Biochemist: What surface does this nanobody cover on its target, the HTH-like domain-containing protein from Alphaproteobacteria?

Structural biologist: A largely helical patch with adjoining loops, mixing charged and nonpolar side chains. Every structure and effect here is a model's prediction, untested by experiment.

Biochemist: Numbering runs sequentially along each chain, without an antibody scheme, and all substitutions are in the nanobody.

The target is MRLEDAAKALRAMYDDPATGKAVSIHLFGIRYADSLKGMPLEEIVIRAGLPKSYQTEVRKGINLARHVVEK

The starting nanobody, our first baseline, is QVQLQESGGGLVMTGGSLRLSCAVSGRISILAIVAWFRQAPGKEREFVSGMDLIIGVTYSADSVKDRFTISRDKTKNTVYLQMNSLKPEDTAVYYCAAALKATDDEEILKRTVDYWGQGTQVTVSS

What comes of p.Ile55Asn in CDR2 with p.Ala102Gly in CDR3?

Structural biologist: They are predicted to weaken binding greatly. In the baseline, Ile55 rests against the target's Asp5, Lys8 and Ala9, while Ala102 touches target Tyr32 and hydrogen-bonds through its backbone to Arg31 and Ser35. The variant has no reliable placement; lost nonpolar contact or a looser loop could be responsible.

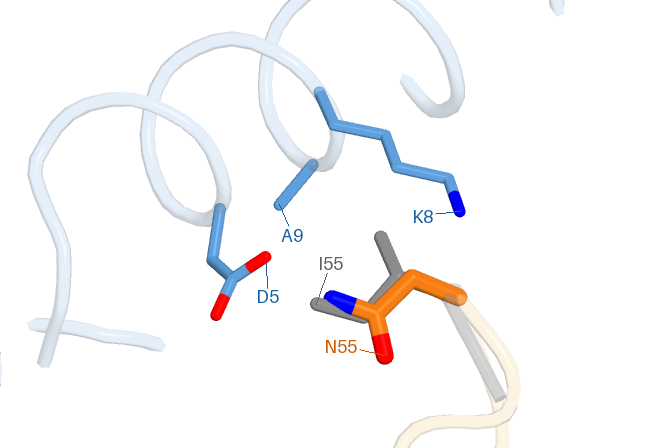
p.Ile55Asn overlaid on the baseline pose, with the old side chain gray, the new one orange and target Asp5, Lys8 and Ala9 blue. Throughout, dashed lines are the polar contacts of just the one model drawn; the text follows the consensus of the predictions, so the two can differ.

Biochemist: And p.Arg27Tyr in CDR1, with p.Ile55Phe and CDR3's p.Asp104Leu?

Structural biologist: That ranks worse. The pose changes: Phe55 meets target Met13 and Arg31 instead, and Leu104 lies against target Met1 and Tyr32. Tyr27 loses arginine's hydrogen bond to the target's Lys71 backbone. The new contacts apparently fail to compensate.

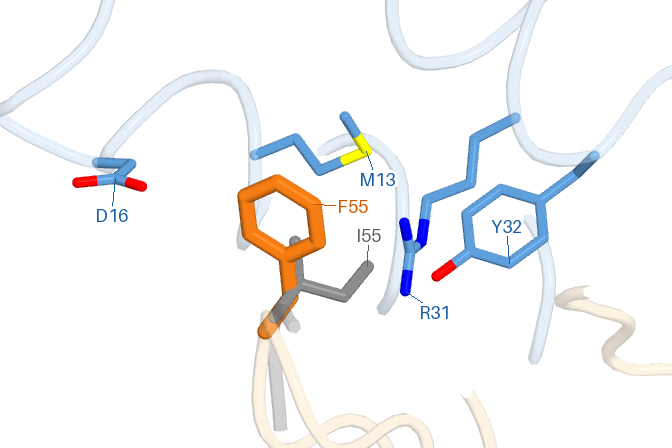
p.Ile55Phe near target Met13, Arg31 and Tyr32, with the old binder overlaid on the new pose.

Biochemist: What about p.Ile30Arg in CDR1, p.Ile55His, and p.Leu100Tyr in CDR3?

Structural biologist: Binding is predicted to diminish sharply. The nanobody's Ile30 and Leu100 only graze target Arg31 and Glu70, whereas Ile55 has close contacts to lose. With no dependable pose, the cause stays uncertain.

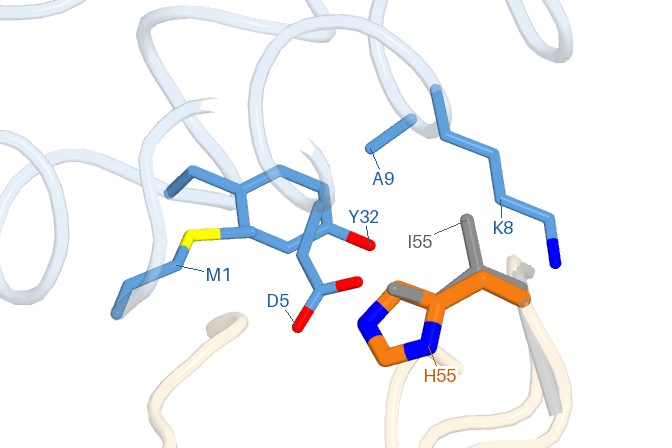
p.Ile55His overlaid on the baseline pose, near target Asp5, Lys8 and Ala9.

Biochemist: How do p.Ala102Leu and p.Asp104Met fare?

Structural biologist: They rank far worse, and the complex is unresolved. Ala102 holds its backbone close to target Arg31, so leucine may be too bulky, though methionine could also contribute.

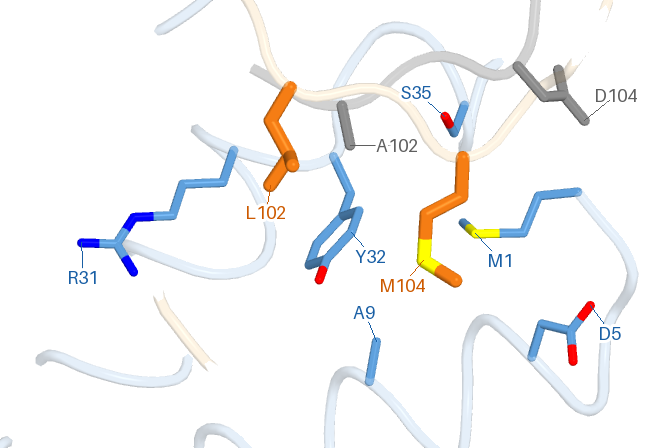
p.Ala102Leu and p.Asp104Met near target Met1, Arg31, Tyr32 and Ser35.

Biochemist: Next, p.Ser29Arg in CDR1 and p.Lys101Arg in CDR3?

Structural biologist: This step is predicted to boost binding and becomes the baseline. Arg29 keeps serine's backbone bond to target Arg31 and adds a salt bridge to Asp16. Arg101 retains lysine's bond to the target's Ala65 backbone and adds one to Val68's. Arginine's reach and multiple hydrogen-bond donors plausibly help at both positions, although Thr103 loses its bond to target Asp34.

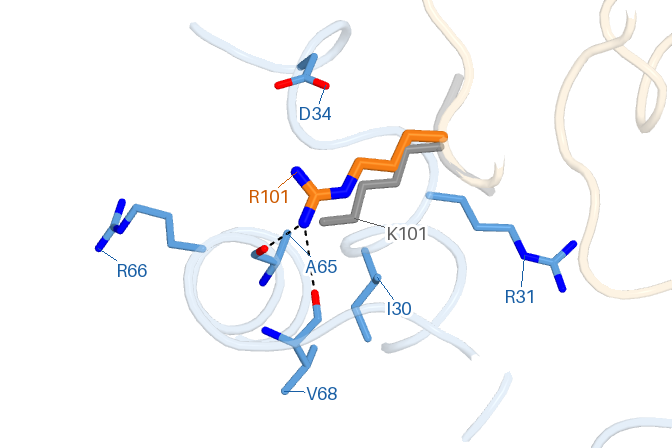
p.Lys101Arg near target Arg31, Ala65 and Val68.

Biochemist: Then p.Arg29Lys with p.Leu31Phe, both in CDR1?

Structural biologist: The pair ranks much worse. Lys29 keeps the positive charge but misses target Asp16, and Phe31 finds no lasting partner. Arg101 trades target Ala65 for Asp34 and Val69, and Arg27 releases target Lys71. Charge alone may be insufficient, or phenylalanine may disturb the loop.

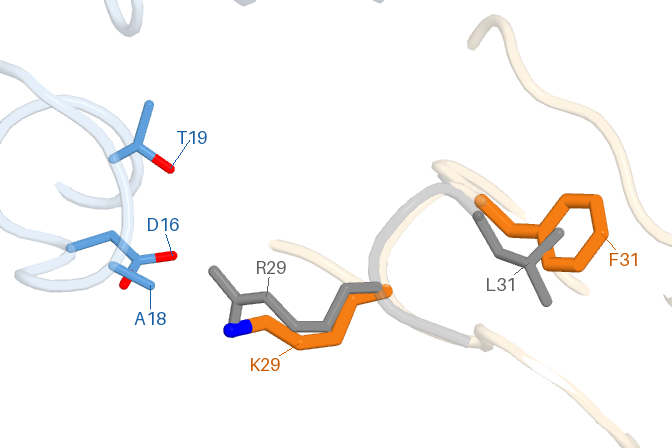
p.Arg29Lys and p.Leu31Phe with target Asp16, Ala18 and Thr19.

Biochemist: And p.Arg29Gly with CDR3's p.Lys110Leu?

Structural biologist: They are predicted to weaken binding. Gly29 loses both the salt bridge and the backbone bond. Position 110 stays clear of the target either way, making glycine the likelier cause.

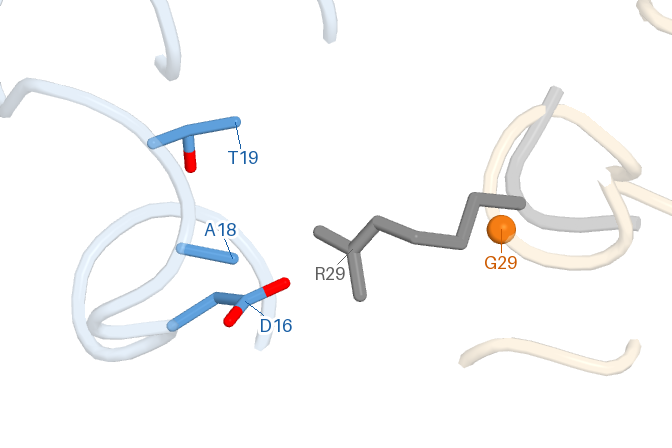
p.Arg29Gly near target Asp16, Ala18 and Thr19.

Biochemist: What of p.Leu53Trp in CDR2 and p.Thr112Ser in CDR3?

Structural biologist: They rank better and join the baseline. Neither position engages the target before or after, so direct contacts don't explain it. Elsewhere, Arg29 gains a hydrogen bond to target Thr19, Arg101 meets target Ile30, and Thr103 regains Asp34, while Ala102 loses Ser35. The loops may settle differently.

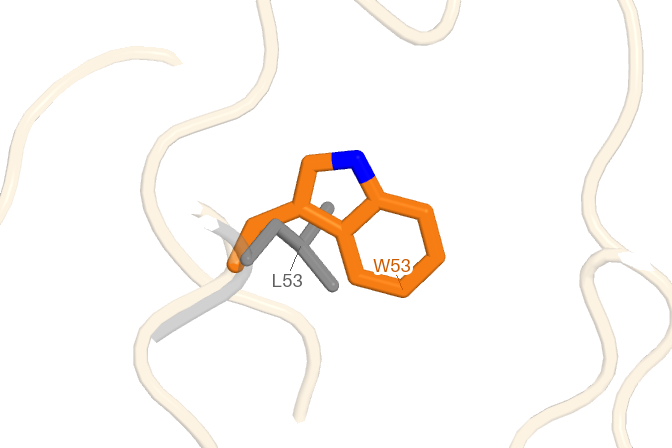
p.Leu53Trp, with no target residue near enough to draw.

Biochemist: How about p.Arg101Gln and p.Asp104Val?

Structural biologist: A large drop in binding is predicted. Gln101 bonds to the target's Ile30 backbone but gives up Ala65 and Val68, perhaps for lack of reach. Val104 still touches target Met1 but cannot make aspartate's hydrogen bond to its backbone.

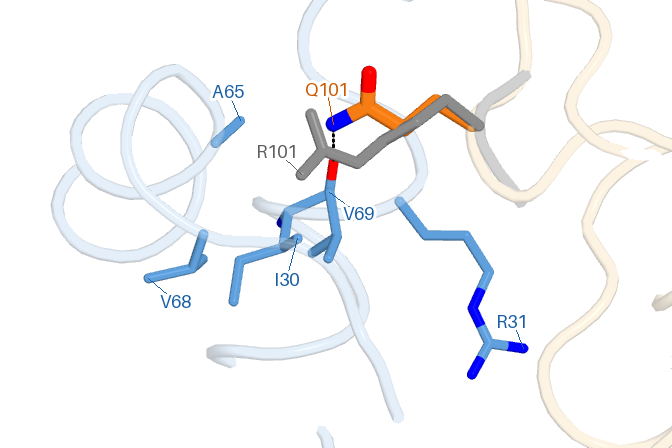
p.Arg101Gln near target Ile30, Ala65 and Val68.

Biochemist: And p.Arg29Ile with p.Leu31Val?

Structural biologist: These rank far worse. Ile29 leans on target Ala18 and Thr19, apparently a poor exchange for arginine's polar bonds to Asp16 and Thr19. Val31 remains marginal, and Arg101 loses its hold on target Ile30, Arg31 and Val68.

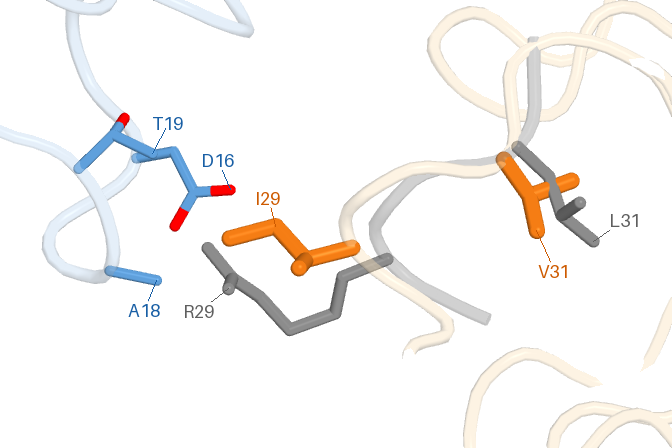
p.Arg29Ile and p.Leu31Val with target Asp16, Ala18 and Thr19.

Biochemist: What follows from p.Arg29Met, p.Ile30Leu and CDR3's p.Thr103Leu?

Structural biologist: They are predicted to diminish binding substantially. Met29 keeps only the backbone bond, and Leu103 touches target Asp34 without threonine's hydrogen bond. Leu30 gains contact with target Lys71, but removing polar partners from two target aspartates probably costs more.

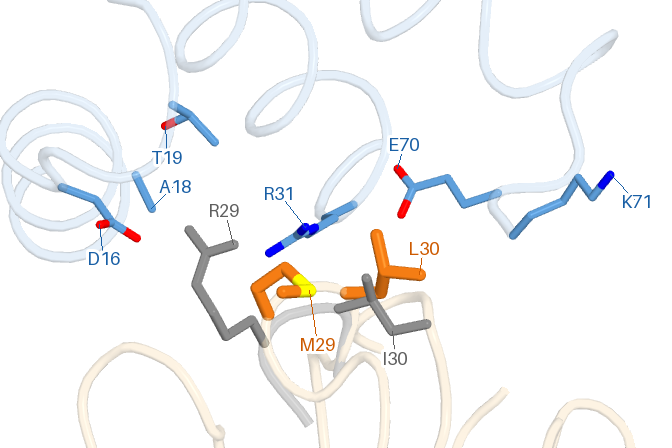
p.Arg29Met and p.Ile30Leu near target Asp16, Thr19, Glu70 and Lys71.

Biochemist: Now p.Ile54Met in CDR2, with p.Thr103Asn and p.Asp104Trp?

Structural biologist: The combination ranks worse. Met54 keeps target Met13 but swaps Tyr32 for Ala12. Asn103, though polar, misses the hydrogen bond to target Asp34, and Trp104 lets go of target Met1. Any of these could matter.

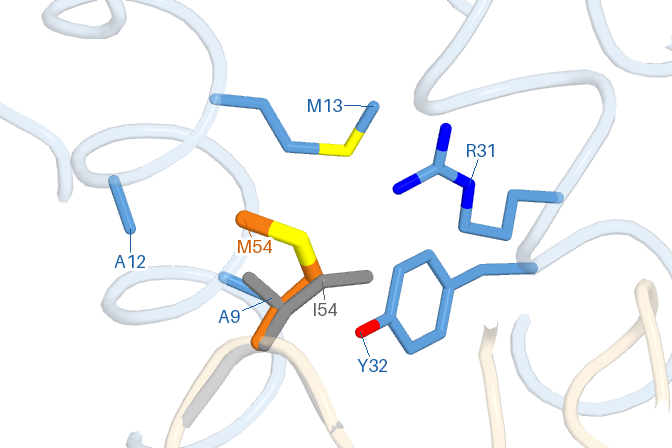
p.Ile54Met near target Ala12, Met13 and Tyr32.

Biochemist: And p.Ile55Trp with p.Arg101Glu?

Structural biologist: Binding is predicted to weaken severely, and no trustworthy pose emerges. Tryptophan may crowd the target helix, while glutamate cannot donate arginine's hydrogen bonds to backbone carbonyls.

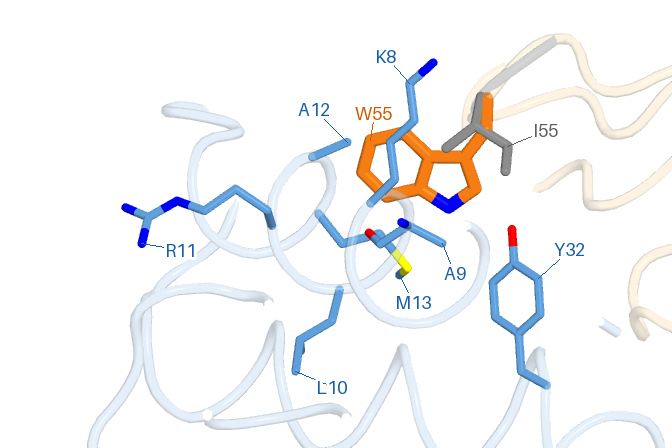
p.Ile55Trp overlaid on the baseline pose, near target Lys8, Ala9 and Met13.

Biochemist: What about p.Arg29Leu, p.Ile30Arg and p.Leu31Ala?

Structural biologist: They rank much worse, leaving the binder's placement uncertain. Leu29 cannot form the salt bridge to target Asp16, and arginine one position along apparently doesn't make up for it.

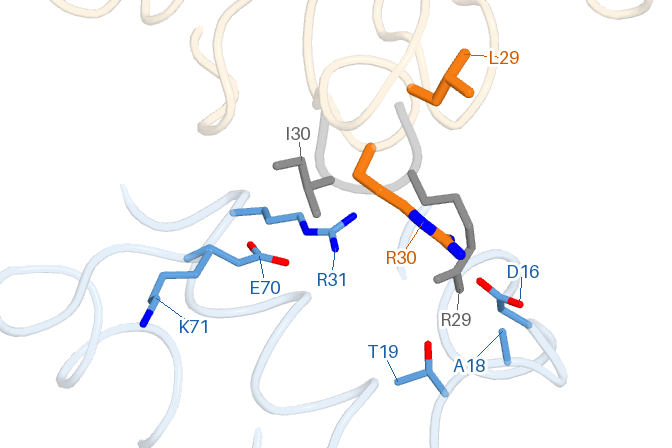
p.Arg29Leu and p.Ile30Arg overlaid on the baseline pose, near target Asp16, Arg31 and Glu70.

Biochemist: Then p.Asp52Gly in CDR2, with p.Asp104Ser?

Structural biologist: These are predicted to diminish binding greatly. In the baseline, Asp52 hydrogen-bonds to target Tyr32 and Asp104 to the Met1 backbone. Both carboxylates disappear, but without a credible pose their losses cannot be weighed.

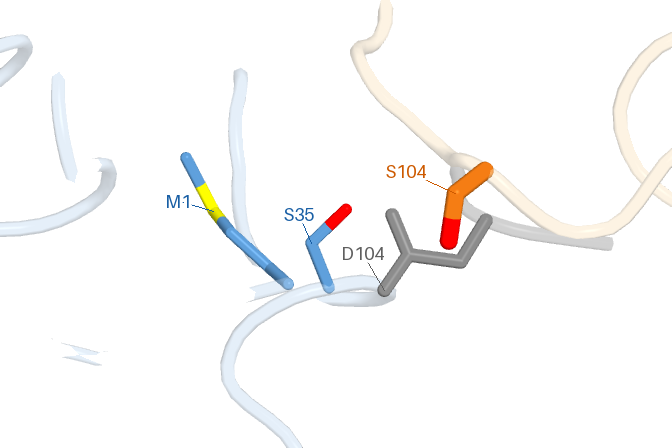
p.Asp104Ser overlaid on the baseline pose, near target Met1 and Ser35.

Biochemist: How do p.Ile54Thr, p.Leu100Lys and p.Asp104Glu fare?

Structural biologist: Together they are predicted to strengthen binding, and all enter the baseline. Thr54 replaces nonpolar contact with target Met13 and Tyr32 with a hydrogen bond to Tyr32. Lys100 reaches the target's Glu70 backbone, where leucine only brushed the surface. Glu104 moves its hydrogen bond from target Met1 to Ser35, despite approaching the like-charged Asp34. The new polar bonds plausibly help, but no substitution can be credited alone.

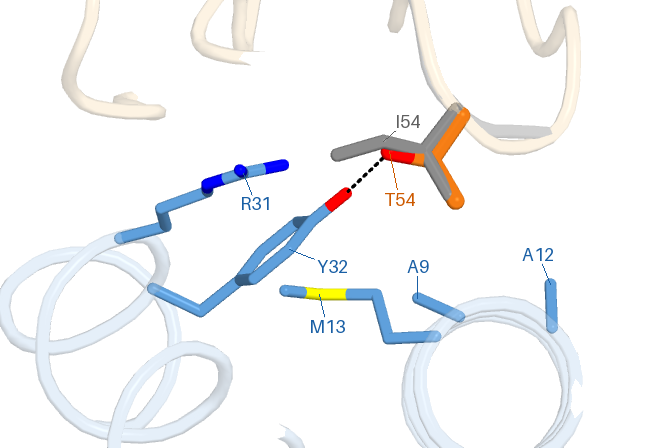
p.Ile54Thr near target Met13 and Tyr32.

Biochemist: And p.Arg29Ser, p.Ile55Leu and p.Arg101Ile?

Structural biologist: That ranks far worse. Leu55 preserves isoleucine's contacts, but Ser29 loses target Asp16, and Ile101 loses the bonds to target Ala65 and Val68. Thr54 and Glu104 also shed their hydrogen bonds. The missing arginines seem the likeliest explanation.

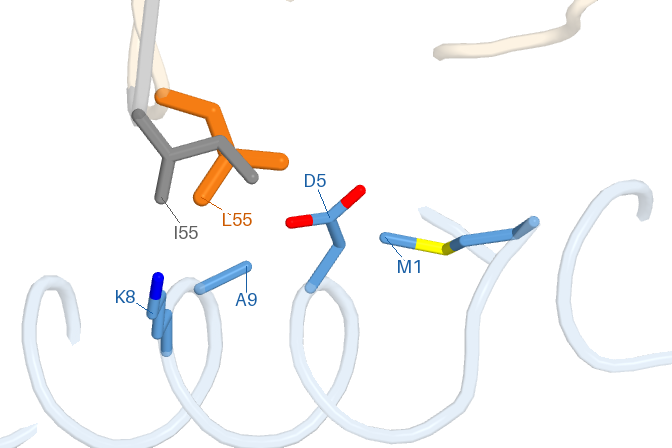
p.Ile55Leu near target Asp5, Lys8 and Ala9.

Biochemist: What about p.Arg27Lys, CDR2's p.Val57Thr, and p.Ala102Gly?

Structural biologist: They are predicted to weaken binding. Lys27 still bonds to target Lys71, and position 57 still just skims target Asp5. Gly102 keeps the backbone bond to target Arg31 and gains one to Ser35, but loses contact with Tyr32, so alanine's methyl may matter.

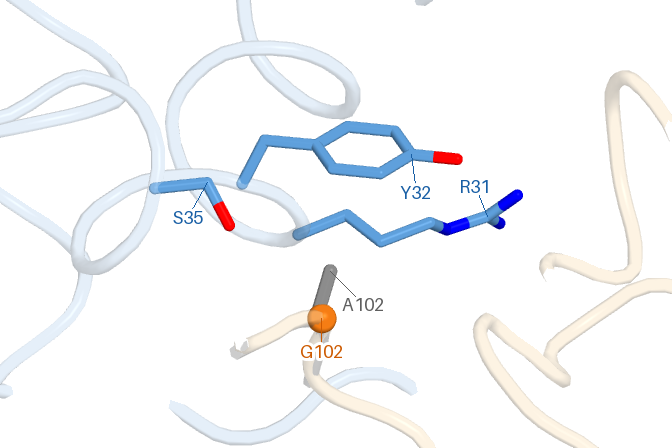
p.Ala102Gly near target Arg31, Tyr32 and Ser35.

Biochemist: Which design comes out best overall?

Structural biologist: The one carrying p.Ser29Arg, p.Leu53Trp, p.Ile54Thr, p.Leu100Lys, p.Lys101Arg, p.Asp104Glu and p.Thr112Ser. It ranks far better than the start, with a confidently predicted interface.

Its sequence is QVQLQESGGGLVMTGGSLRLSCAVSGRIRILAIVAWFRQAPGKEREFVSGMDWTIGVTYSADSVKDRFTISRDKTKNTVYLQMNSLKPEDTAVYYCAAAKRATEDEEILKRSVDYWGQGTQVTVSS

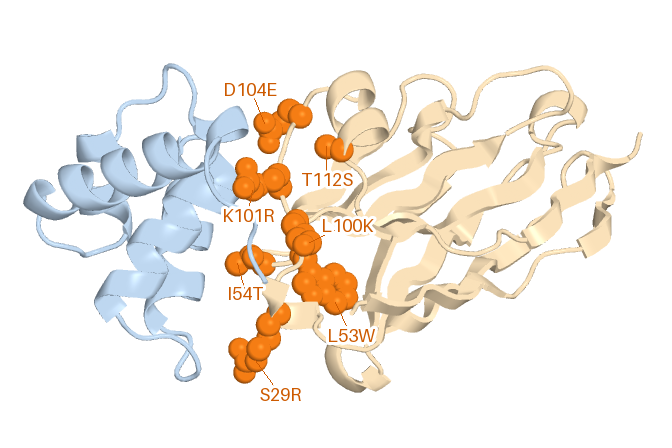
The final complex, target pale blue and binder pale orange, with side chains that differ from the start as orange spheres.

Biochemist: So what does this target want from a binder?

Structural biologist: The predictions favor long, positive side chains at its acidic and exposed backbone groups: Arg29 for target Asp16, Arg101 for Ala65 and Val68, Lys100 for Glu70, and Arg27 for Lys71. Target Tyr32 takes hydrogen bonds from Asp52 and Thr54, with little Ala102 alongside, its backbone paired with target Arg31. Thr103 suits target Asp34, Glu104 suits Ser35, and Ile55 supplies a compact nonpolar contact with the helix around target Ala9.

They disfavor replacing arginine at binder positions 29 and 101, aromatic or polar residues at 55, glycine or leucine at 102, and nonpolar side chains at 103 and 104. Because substitutions always come in groups, each individual preference remains an inference.